# Side-chain requirements for a minibinder against a CheW-like domain

A surface that mixes charged and nonpolar groups poses a problem for any binder, which must bury the hydrocarbon without leaving polar atoms short of partners. The site studied here, on a CheW-like domain-containing protein from Noviherbaspirillum, set arginines and exposed strand backbone beside aromatic and aliphatic side chains. All structures and binding outcomes were computed, and none was measured.

Target sequence: MRYLVFHLGKDRYGLATRELVRVLPLMELKALPQAPDYVAGIMNLHGAPVPVIDLCALASGKPHTARYDTRILLVAYPDATGTVHDLGLIAEGVAGFANIDADQLSDTGVSNPQAPYLGEVTAQDGKLLQLVDLPLLLPAQIRDTLFVAAERSVS

Starting binder sequence: MTIPERLVKVLEEFAALAREYGEEEFAEKFLEIRRKFLADPEETLREAVIEAFKVAFEFLDSLDEKGYEVDDKVLEELYNVMVDFDYEDIYGQ

Co-folded model of the target and the binder:
Amino acid sequence: MRYLVFHLGKDRYGLATRELVRVLPLMELKALPQAPDYVAGIMNLHGAPVPVIDLCALASGKPHTARYDTRILLVAYPDATGTVHDLGLIAEGVAGFANIDADQLSDTGVSNPQAPYLGEVTAQDGKLLQLVDLPLLLPAQIRDTLFVAAERSVS
Amino acid sequence: MTIPERLVKVLEEFAALAREYGEEEFAEKFLEIRRKFLADPEETLREAVIEAFKVAFEFLDSLDEKGYEVDDKVLEELYNVMVDFDYEDIYGQ
Repeated sequence: MRYLVFHLGKDRYGLATRELVRVLPLMELKALPQAPDYVAGIMNLHGAPVPVIDLCALASGKPHTARYDTRILLVAYPDATGTVHDLGLIAEGVAGFANIDADQLSDTGVSNPQAPYLGEVTAQDGKLLQLVDLPLLLPAQIRDTLFVAAERSVS
Repeated sequence: MTIPERLVKVLEEFAALAREYGEEEFAEKFLEIRRKFLADPEETLREAVIEAFKVAFEFLDSLDEKGYEVDDKVLEELYNVMVDFDYEDIYGQ
């Protein structure tokens, strides 16, 4: 299965390509004043308001660093009802694709309730890569309110 | 090469790759994207890039399920077209 490889600080992550819609450059975002710090804001994607998550802030509490390879990953995110929304994810060091067979993946054996979206790992070329479980990315409260808040912010 | 020329080239390369593996339905999907694009390039470029990416992932996932090992050279070409397109789409205005 193929994954887009990116970084949050020093650590490598993979997102399944079936969940990826586009890879966008960084762009100016409209702030959501009452949102958690890891909600970077709203981007205007051809007239549609799309909420954007800073994955670095979500994972570590530190915001991303803007570099030439820091990008917005546009993904298809399912809400609690199964309705699919566009969601932007800021990620560092976006580095292309990796093809990883299921037998190369290992369970970490440790559940992390503060980061449930962190899944299985593989070691390729002596470097770890950890998969992101996209449906588990957002806390339920944020998942249930974010897309409505984005629509209201631009009206 | 311009972004439109690169897109056409990569669609033809995916169609050829699909035929190499006997995936005629995928080959026809890539060529249909190309046909629609060439019929109205200015109005369909964004749609064509998005659809090309979607079909490419479906095609490569299909080959992976059949146990083929297919390198990512053509996928990386399409990725670079998408990155360049999105920069021009966002900052070219």

The 93-residue minibinder met this surface with helices 3 and 4 and the loop between them. Each mutant was built from the current lead, the best design so far, and its swaps were kept only if it outperformed that lead. Target residues are labelled as such, and all others belong to the binder.

## 1. F57E and I90E

Phe57 in helix 3 packed against target Thr17 and Phe97, and Ile90 in helix 4 against target Pro25 and Met27. Under F57E and I90E, predicted affinity fell sharply, and the starting design remained the lead. No reliable bound arrangement emerged. Burying a carboxylate against largely nonpolar groups probably cost too much lost hydration, although either swap could have been responsible.

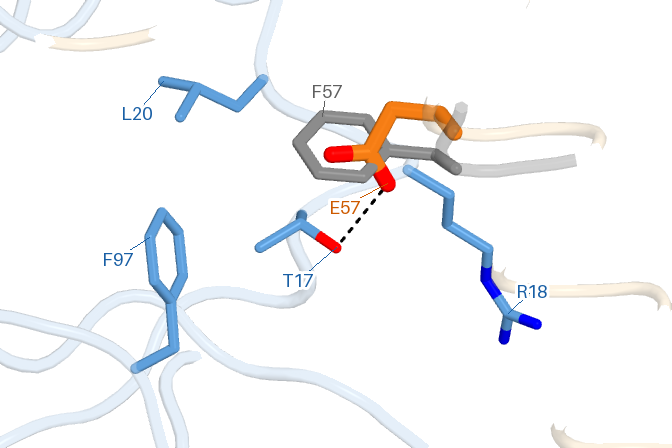
F57E is shown near target Thr17, Arg18, Leu20 and Phe97, with the old side chain gray, the new one orange and target residues blue. In every panel, a dashed line is a polar contact in that particular model; the text follows the consensus of the predictions, so the two can differ.

## 2. E76M

Glu76 in helix 4 lay against target Phe97 and hydrogen-bonded to its backbone. Scoring E76M suggested essentially unchanged binding, so the swap was set aside. Methionine gave up the hydrogen bond but packed against target Gly96 and Phe97, and the loss and gain may have cancelled.

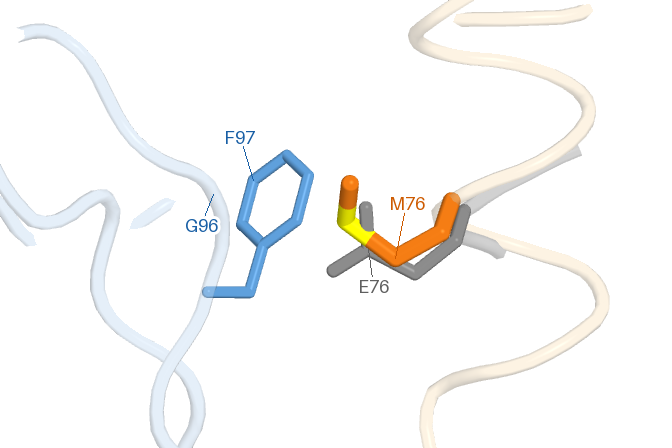
E76M is shown with target Gly96 and Phe97.

## 3. D64M and D72W

Asp64 in helix 3 and Asp72 in the loop each formed a salt bridge with target Arg2. As a result of D64M and D72W, much of the predicted affinity was lost, and neither was kept. The mutant could not be placed on the target with confidence. Stripping the negative charge from around the arginine was a plausible cause, though the bulk of tryptophan may also have mattered.

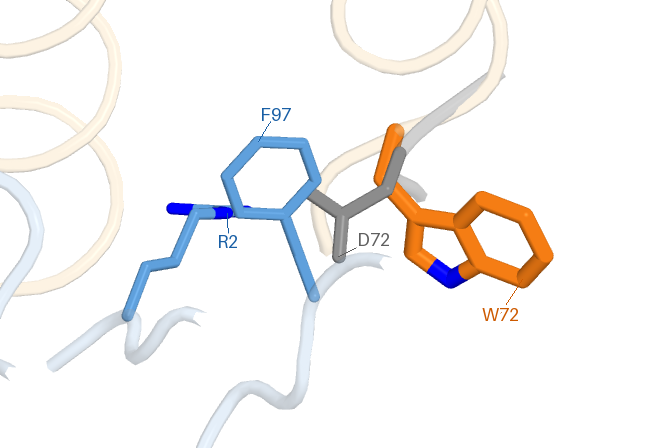
D72W, laid onto the earlier design's pose, is shown with target Arg2 and Phe97.

## 4. D72N and Y91F

Asp72 paired with target Arg2, while Tyr91 in helix 4 rested on target Pro25 and hydrogen-bonded to the backbone of target Leu26. Under D72N and Y91F, computed affinity rose, and this mutant became the current lead.

Asn72 hydrogen-bonded to target Arg2 and Asn99 and packed against target Phe97. Phe91 lacked the hydroxyl bond but covered target Pro25 and Met27. Elsewhere, Asp61 and Glu65 formed salt bridges with target Arg18, and the Val70 backbone bonded to target Asn99. An amide can both donate and accept hydrogen bonds, which may have suited this polar patch, but neither swap could be credited separately.

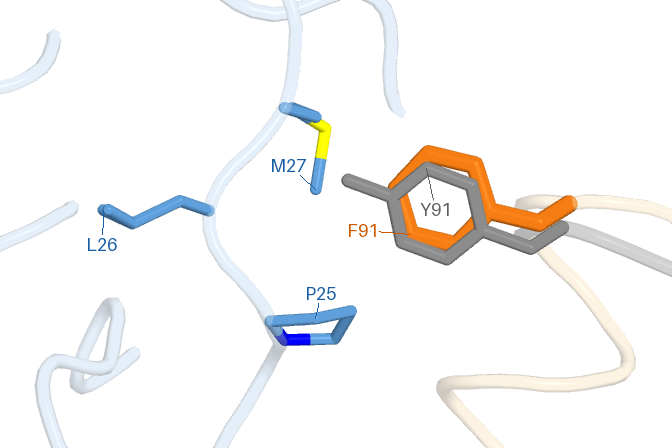
Y91F is shown with target Pro25, Leu26 and Met27.

## 5. D64H

Asp64 still formed its salt bridge with target Arg2. Scoring D64H suggested far poorer binding, and the aspartate was retained. The binder adopted a different pose, in which His64 only grazed target Arg67. A mostly neutral imidazole cannot replace a carboxylate in an ion pair, so this single swap implied that the salt bridge helped hold the binder in place.

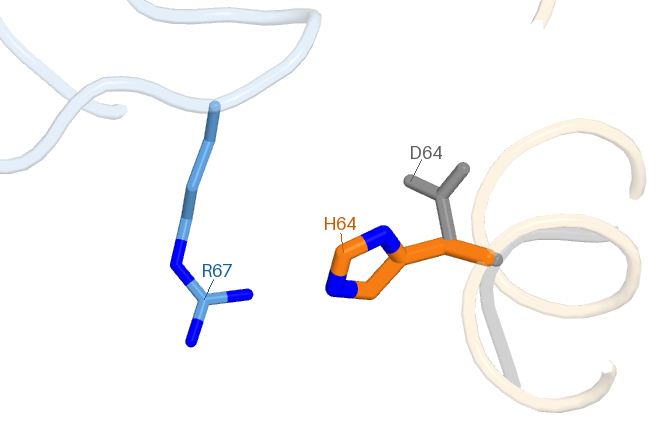
D64H is shown with target Arg67, with the old binder laid onto the new pose.

## 6. F57I

In the current lead, Phe57 touched target Thr17, Leu20 and Phe97. As a result of F57I, predicted affinity was gained, and the swap was carried forward. Ile57 packed against target Thr17 and Arg18. Asp89 gained a salt bridge with target Arg22, although Arg46 also drew near that like charge and Glu65 lost its pairing with target Arg18. A smaller nonpolar side chain may have let the helices settle more favorably, but the contacts did not fully explain the gain.

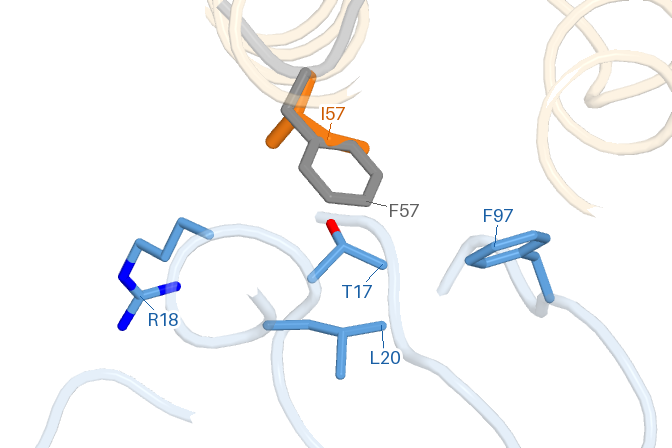
F57I is shown with target Thr17, Arg18, Leu20 and Phe97.

## 7. L75M and Y87F

In helix 4, Leu75 lay against target Phe97 and Tyr87 against target Pro25. Under L75M and Y87F, modelled affinity held steady, and the lead was unchanged. Met75 preserved the packing, whereas Phe87 only brushed the proline. Asp64 gained packing against target Arg2, while Ile57 and Val83 slipped from target Arg18 and Val23, respectively. These conservative swaps seemed only to redistribute contacts.

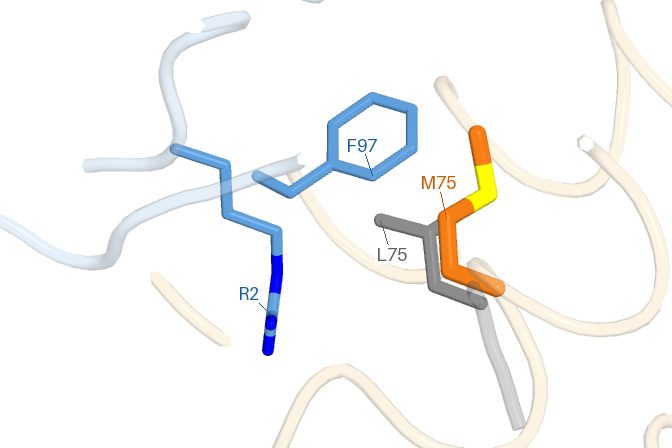
L75M is shown with target Arg2 and Phe97.

## 8. D61N

Asp61 in helix 3 now made only marginal contact with target Arg18. Scoring D61N suggested much the same binding, and it was not adopted. Asn61 stayed at the fringe of target Thr17 and Arg18, so the charge there was probably dispensable. Ile57 lost its packing against target Arg18, and Asp89 its salt bridge with target Arg22, without evident cost.

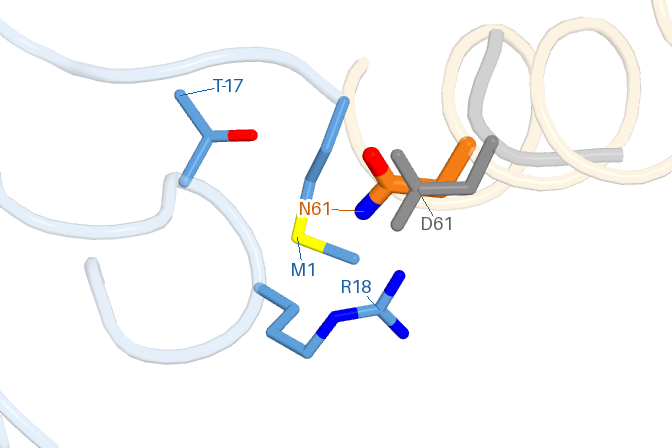
D61N is shown with target Met1, Thr17 and Arg18.

## 9. I90V and F91Y

Ile90 covered target Pro25 and Met27, with Phe91 also on the proline. As a result of I90V and F91Y, predicted affinity was neither gained nor lost, and the lead stood. Valine kept the isoleucine's partners, and tyrosine restored the bond to the backbone of target Leu26. The patch apparently accepted a shorter aliphatic group and offered little reward for the hydroxyl.

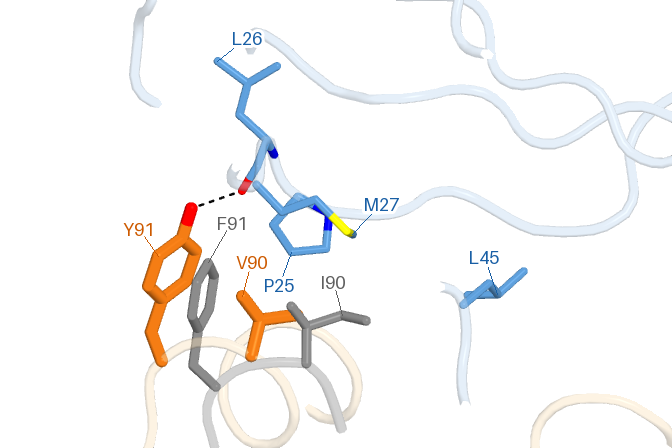
I90V and F91Y are shown with target Pro25, Leu26, Met27 and Leu45.

## 10. E76D and F91M

Glu76 by now scarcely reached target Phe97, and Phe91 rested on target Pro25. Under E76D and F91M, computed affinity stayed level, and neither was kept. Asp76 remained peripheral and Met91 still covered the proline, suggesting that position 91 did not need a ring. Asn72 and Met82 lost their packing against target Phe97 and Val23, respectively.

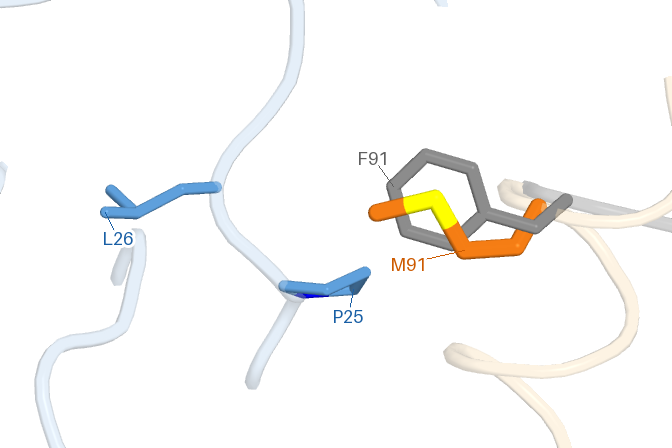
F91M is shown with target Pro25 and Leu26.

## 11. R46Q and V70Y

Arg46 in helix 3 packed against and hydrogen-bonded to target His46, close to the like charge of target Arg22. In the loop, the Val70 backbone bonded to target Arg2 and Asn99. Scoring R46Q and V70Y suggested much weaker binding, and both were discarded.

Gln46 kept the hydrogen bond but lost the packing, and Tyr70 bonded only to target Arg2. Leu75 now touched that arginine, but Asp71 lost its backbone bond to it, and Asn72 released target Phe97 and Asn99. Disruption of the loop, perhaps together with the lost histidine packing, seemed to outweigh any relief of repulsion.

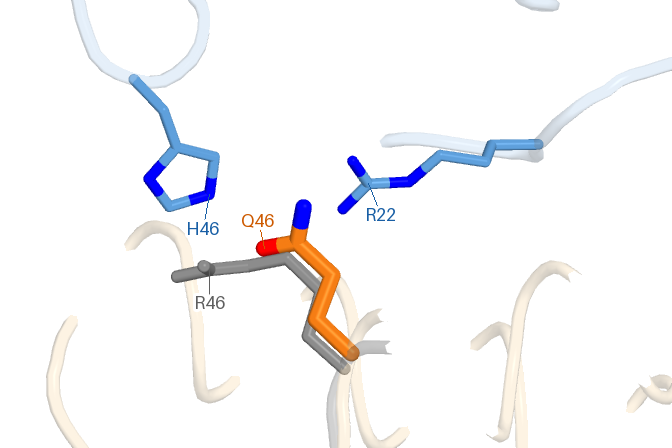
R46Q is shown with target Arg22 and His46.

## 12. I57P and I90R

Ile57 packed against target Thr17 and Arg18, and Ile90 against target Pro25 and Met27. As a result of I57P and I90R, a great deal of predicted affinity was lost, so the isoleucines stayed. Pro57 touched only the threonine and Arg90 only the methionine. Proline tends to distort a helix and arginine brought charge to a nonpolar patch, so either could explain the drop.

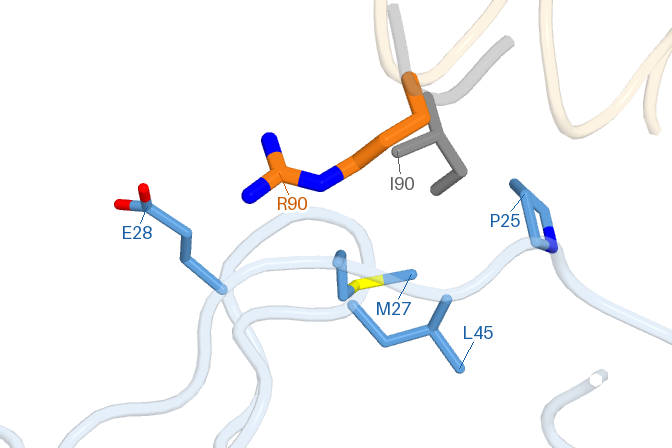
I90R is shown with target Pro25, Met27, Glu28 and Leu45.

## 13. D61L and Y79F

Asp61 skirted target Arg18, while Tyr79 in helix 4 lay against target Val23 and Phe97. Under D61L and Y79F, modelled affinity dropped steeply, and the lead was retained.

The pose shifted, with Leu61 packing against target Tyr68 and forming a backbone hydrogen bond with it, and Phe79 meeting target Val23 and Val94. Arg46 lost its bond to target His46, and Ile57 left target Arg18. Since asparagine had been tolerated at position 61, lost charge was an unlikely cause. The leucine may have favored a competing placement, or the tyrosine hydroxyl may have helped orient its ring.

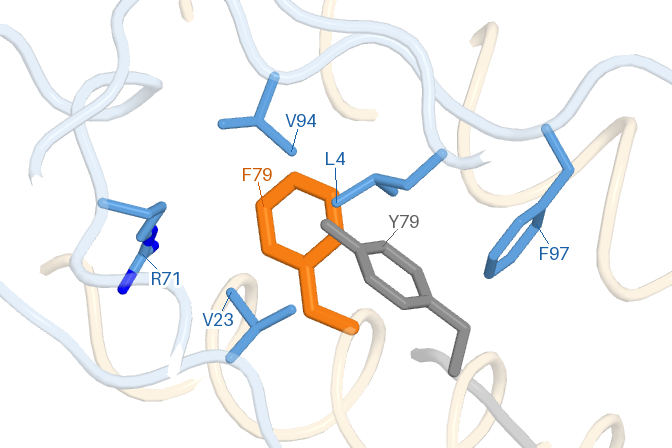
Y79F is shown with target Leu4, Val23, Arg71, Val94 and Phe97.

## 14. D71E and N72D

In the loop, the Asp71 backbone bonded to target Arg2, while Asn72 engaged target Arg2, Phe97 and Asn99. Scoring D71E and N72D suggested no real change in binding, and they were not carried forward. Glu71 made no persistent contact and Val70 lost its bond to target Asn99, but Asp72 formed a salt bridge with target Arg2. That ion pair, with new packing of Asp86 against target Arg22 and Val23, may have compensated.

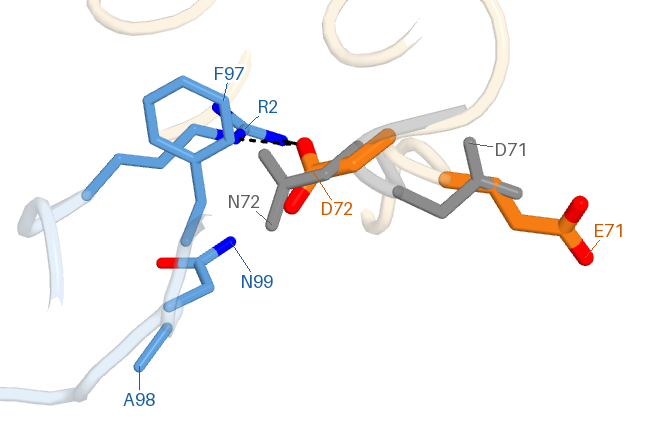
N72D and D71E are shown with target Arg2, Phe97, Ala98 and Asn99.

## 15. N72D

Here only Asn72, the partner of target Arg2, Phe97 and Asn99, was replaced. As a result of N72D, predicted affinity was neither appreciably gained nor lost, and asparagine stayed. The salt bridge returned, and the backbones of Leu60 and target Val23 found partners in target Arg2 and Asp86, respectively. Val70 lost its bond to target Asn99, and Asp71 its bond to target Arg2. Amide and carboxylate thus appeared interchangeable in this background, cautioning against crediting D72N alone for the gain in mutant 4.

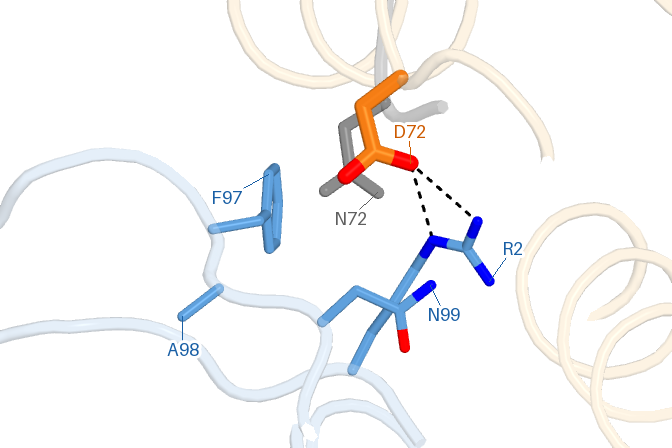
N72D is shown with target Arg2, Phe97, Ala98 and Asn99.

## 16. V83A and F91W

In helix 4, Val83 touched target Val23 and Phe91 touched target Pro25. Under V83A and F91W, computed affinity was about the same, leaving the lead in place. Ala83 made no lasting contact, while Trp91 packed against target Met27 and bonded to the backbone of target Leu26. Glu65 regained its salt bridge with target Arg18 as Asp89 lost its own with target Arg22. Position 91 evidently had room for a larger ring, which may have offset the smaller alanine.

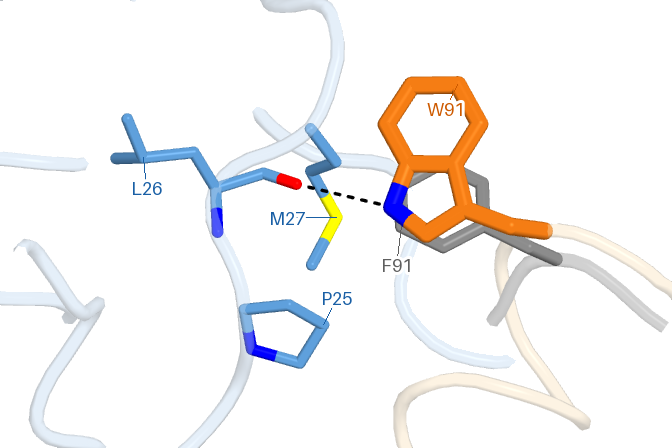
F91W is shown with target Pro25, Leu26 and Met27.

## 17. E76M and D86S

Glu76 made slight contact with target Phe97, and Asp86 in helix 4 formed a salt bridge with target Arg22 and packed against target Leu24. Scoring E76M and D86S suggested better binding, and both swaps were kept.

Met76 packed against target Gly96 and Phe97. Ser86 stayed against target Leu24 and hydrogen-bonded to target Arg22 and the backbone of target Val23. A small hydroxyl may have been cheaper to bury than a carboxylate, especially with Asp89 still pairing with the arginine. E76M alone had been neutral, but in an earlier background, so the gain could not be assigned to serine alone.

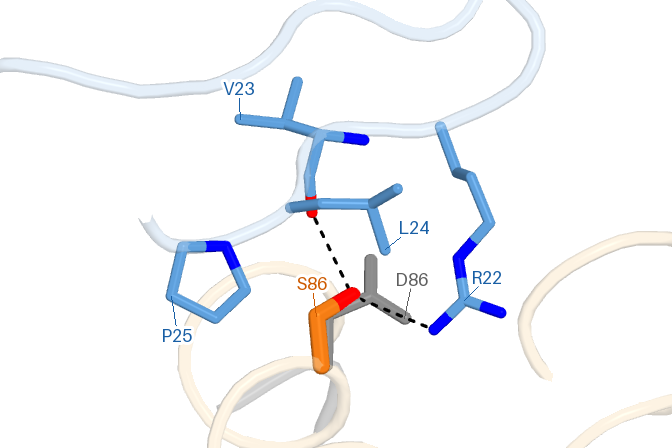
D86S is shown with target Arg22, Val23, Leu24 and Pro25.

## The resulting design

Mutant 17 was the best design overall, carrying F57I, D72N, E76M, D86S and Y91F. Its interface was modelled with confidence, and its predicted binding was far better than that of the starting design.

Final binder sequence: MTIPERLVKVLEEFAALAREYGEEEFAEKFLEIRRKFLADPEETLREAVIEAFKVAIEFLDSLDEKGYEVDNKVLMELYNVMVDFSYEDIFGQ

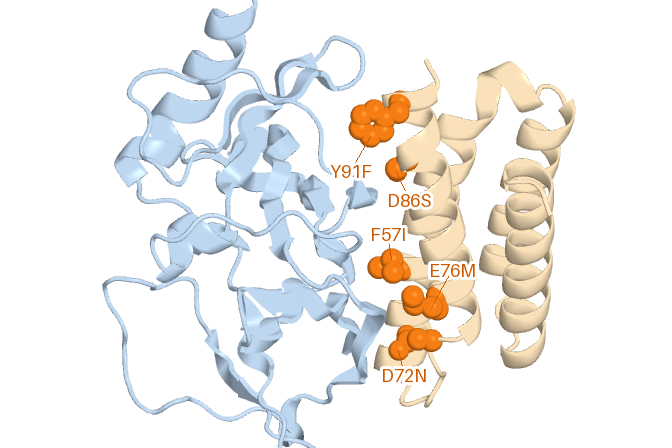
The final complex is shown with the target pale blue, the binder pale orange and the side chains that differ from the start as orange spheres.

## What the target wants from a binder

Around target Arg2, the predictions favored a carboxylate at binder position 64, asparagine or aspartate at 72, and a loop backbone able to hydrogen-bond to the arginine. Against target Thr17 and Arg18, they preferred isoleucine to phenylalanine at 57.

The favored design covered target Phe97 and Val23 with Leu75, Met76, Tyr79, Met82 and Val83. Ser86 and Asp89 supplied polar partners for target Arg22, and Arg46 lay against target His46. At target Pro25 and Met27, isoleucine or valine served at 90, while 91 accepted phenylalanine, tyrosine, tryptophan or methionine.

The clearest change to avoid was replacing Asp64 with histidine. The predictions also disfavored charge at 90, glutamate or proline at 57, methionine at 64, tryptophan at 72, and the pairs R46Q with V70Y and D61L with Y79F. Each of these was seen only alongside a second swap, so the individual costs remained uncertain.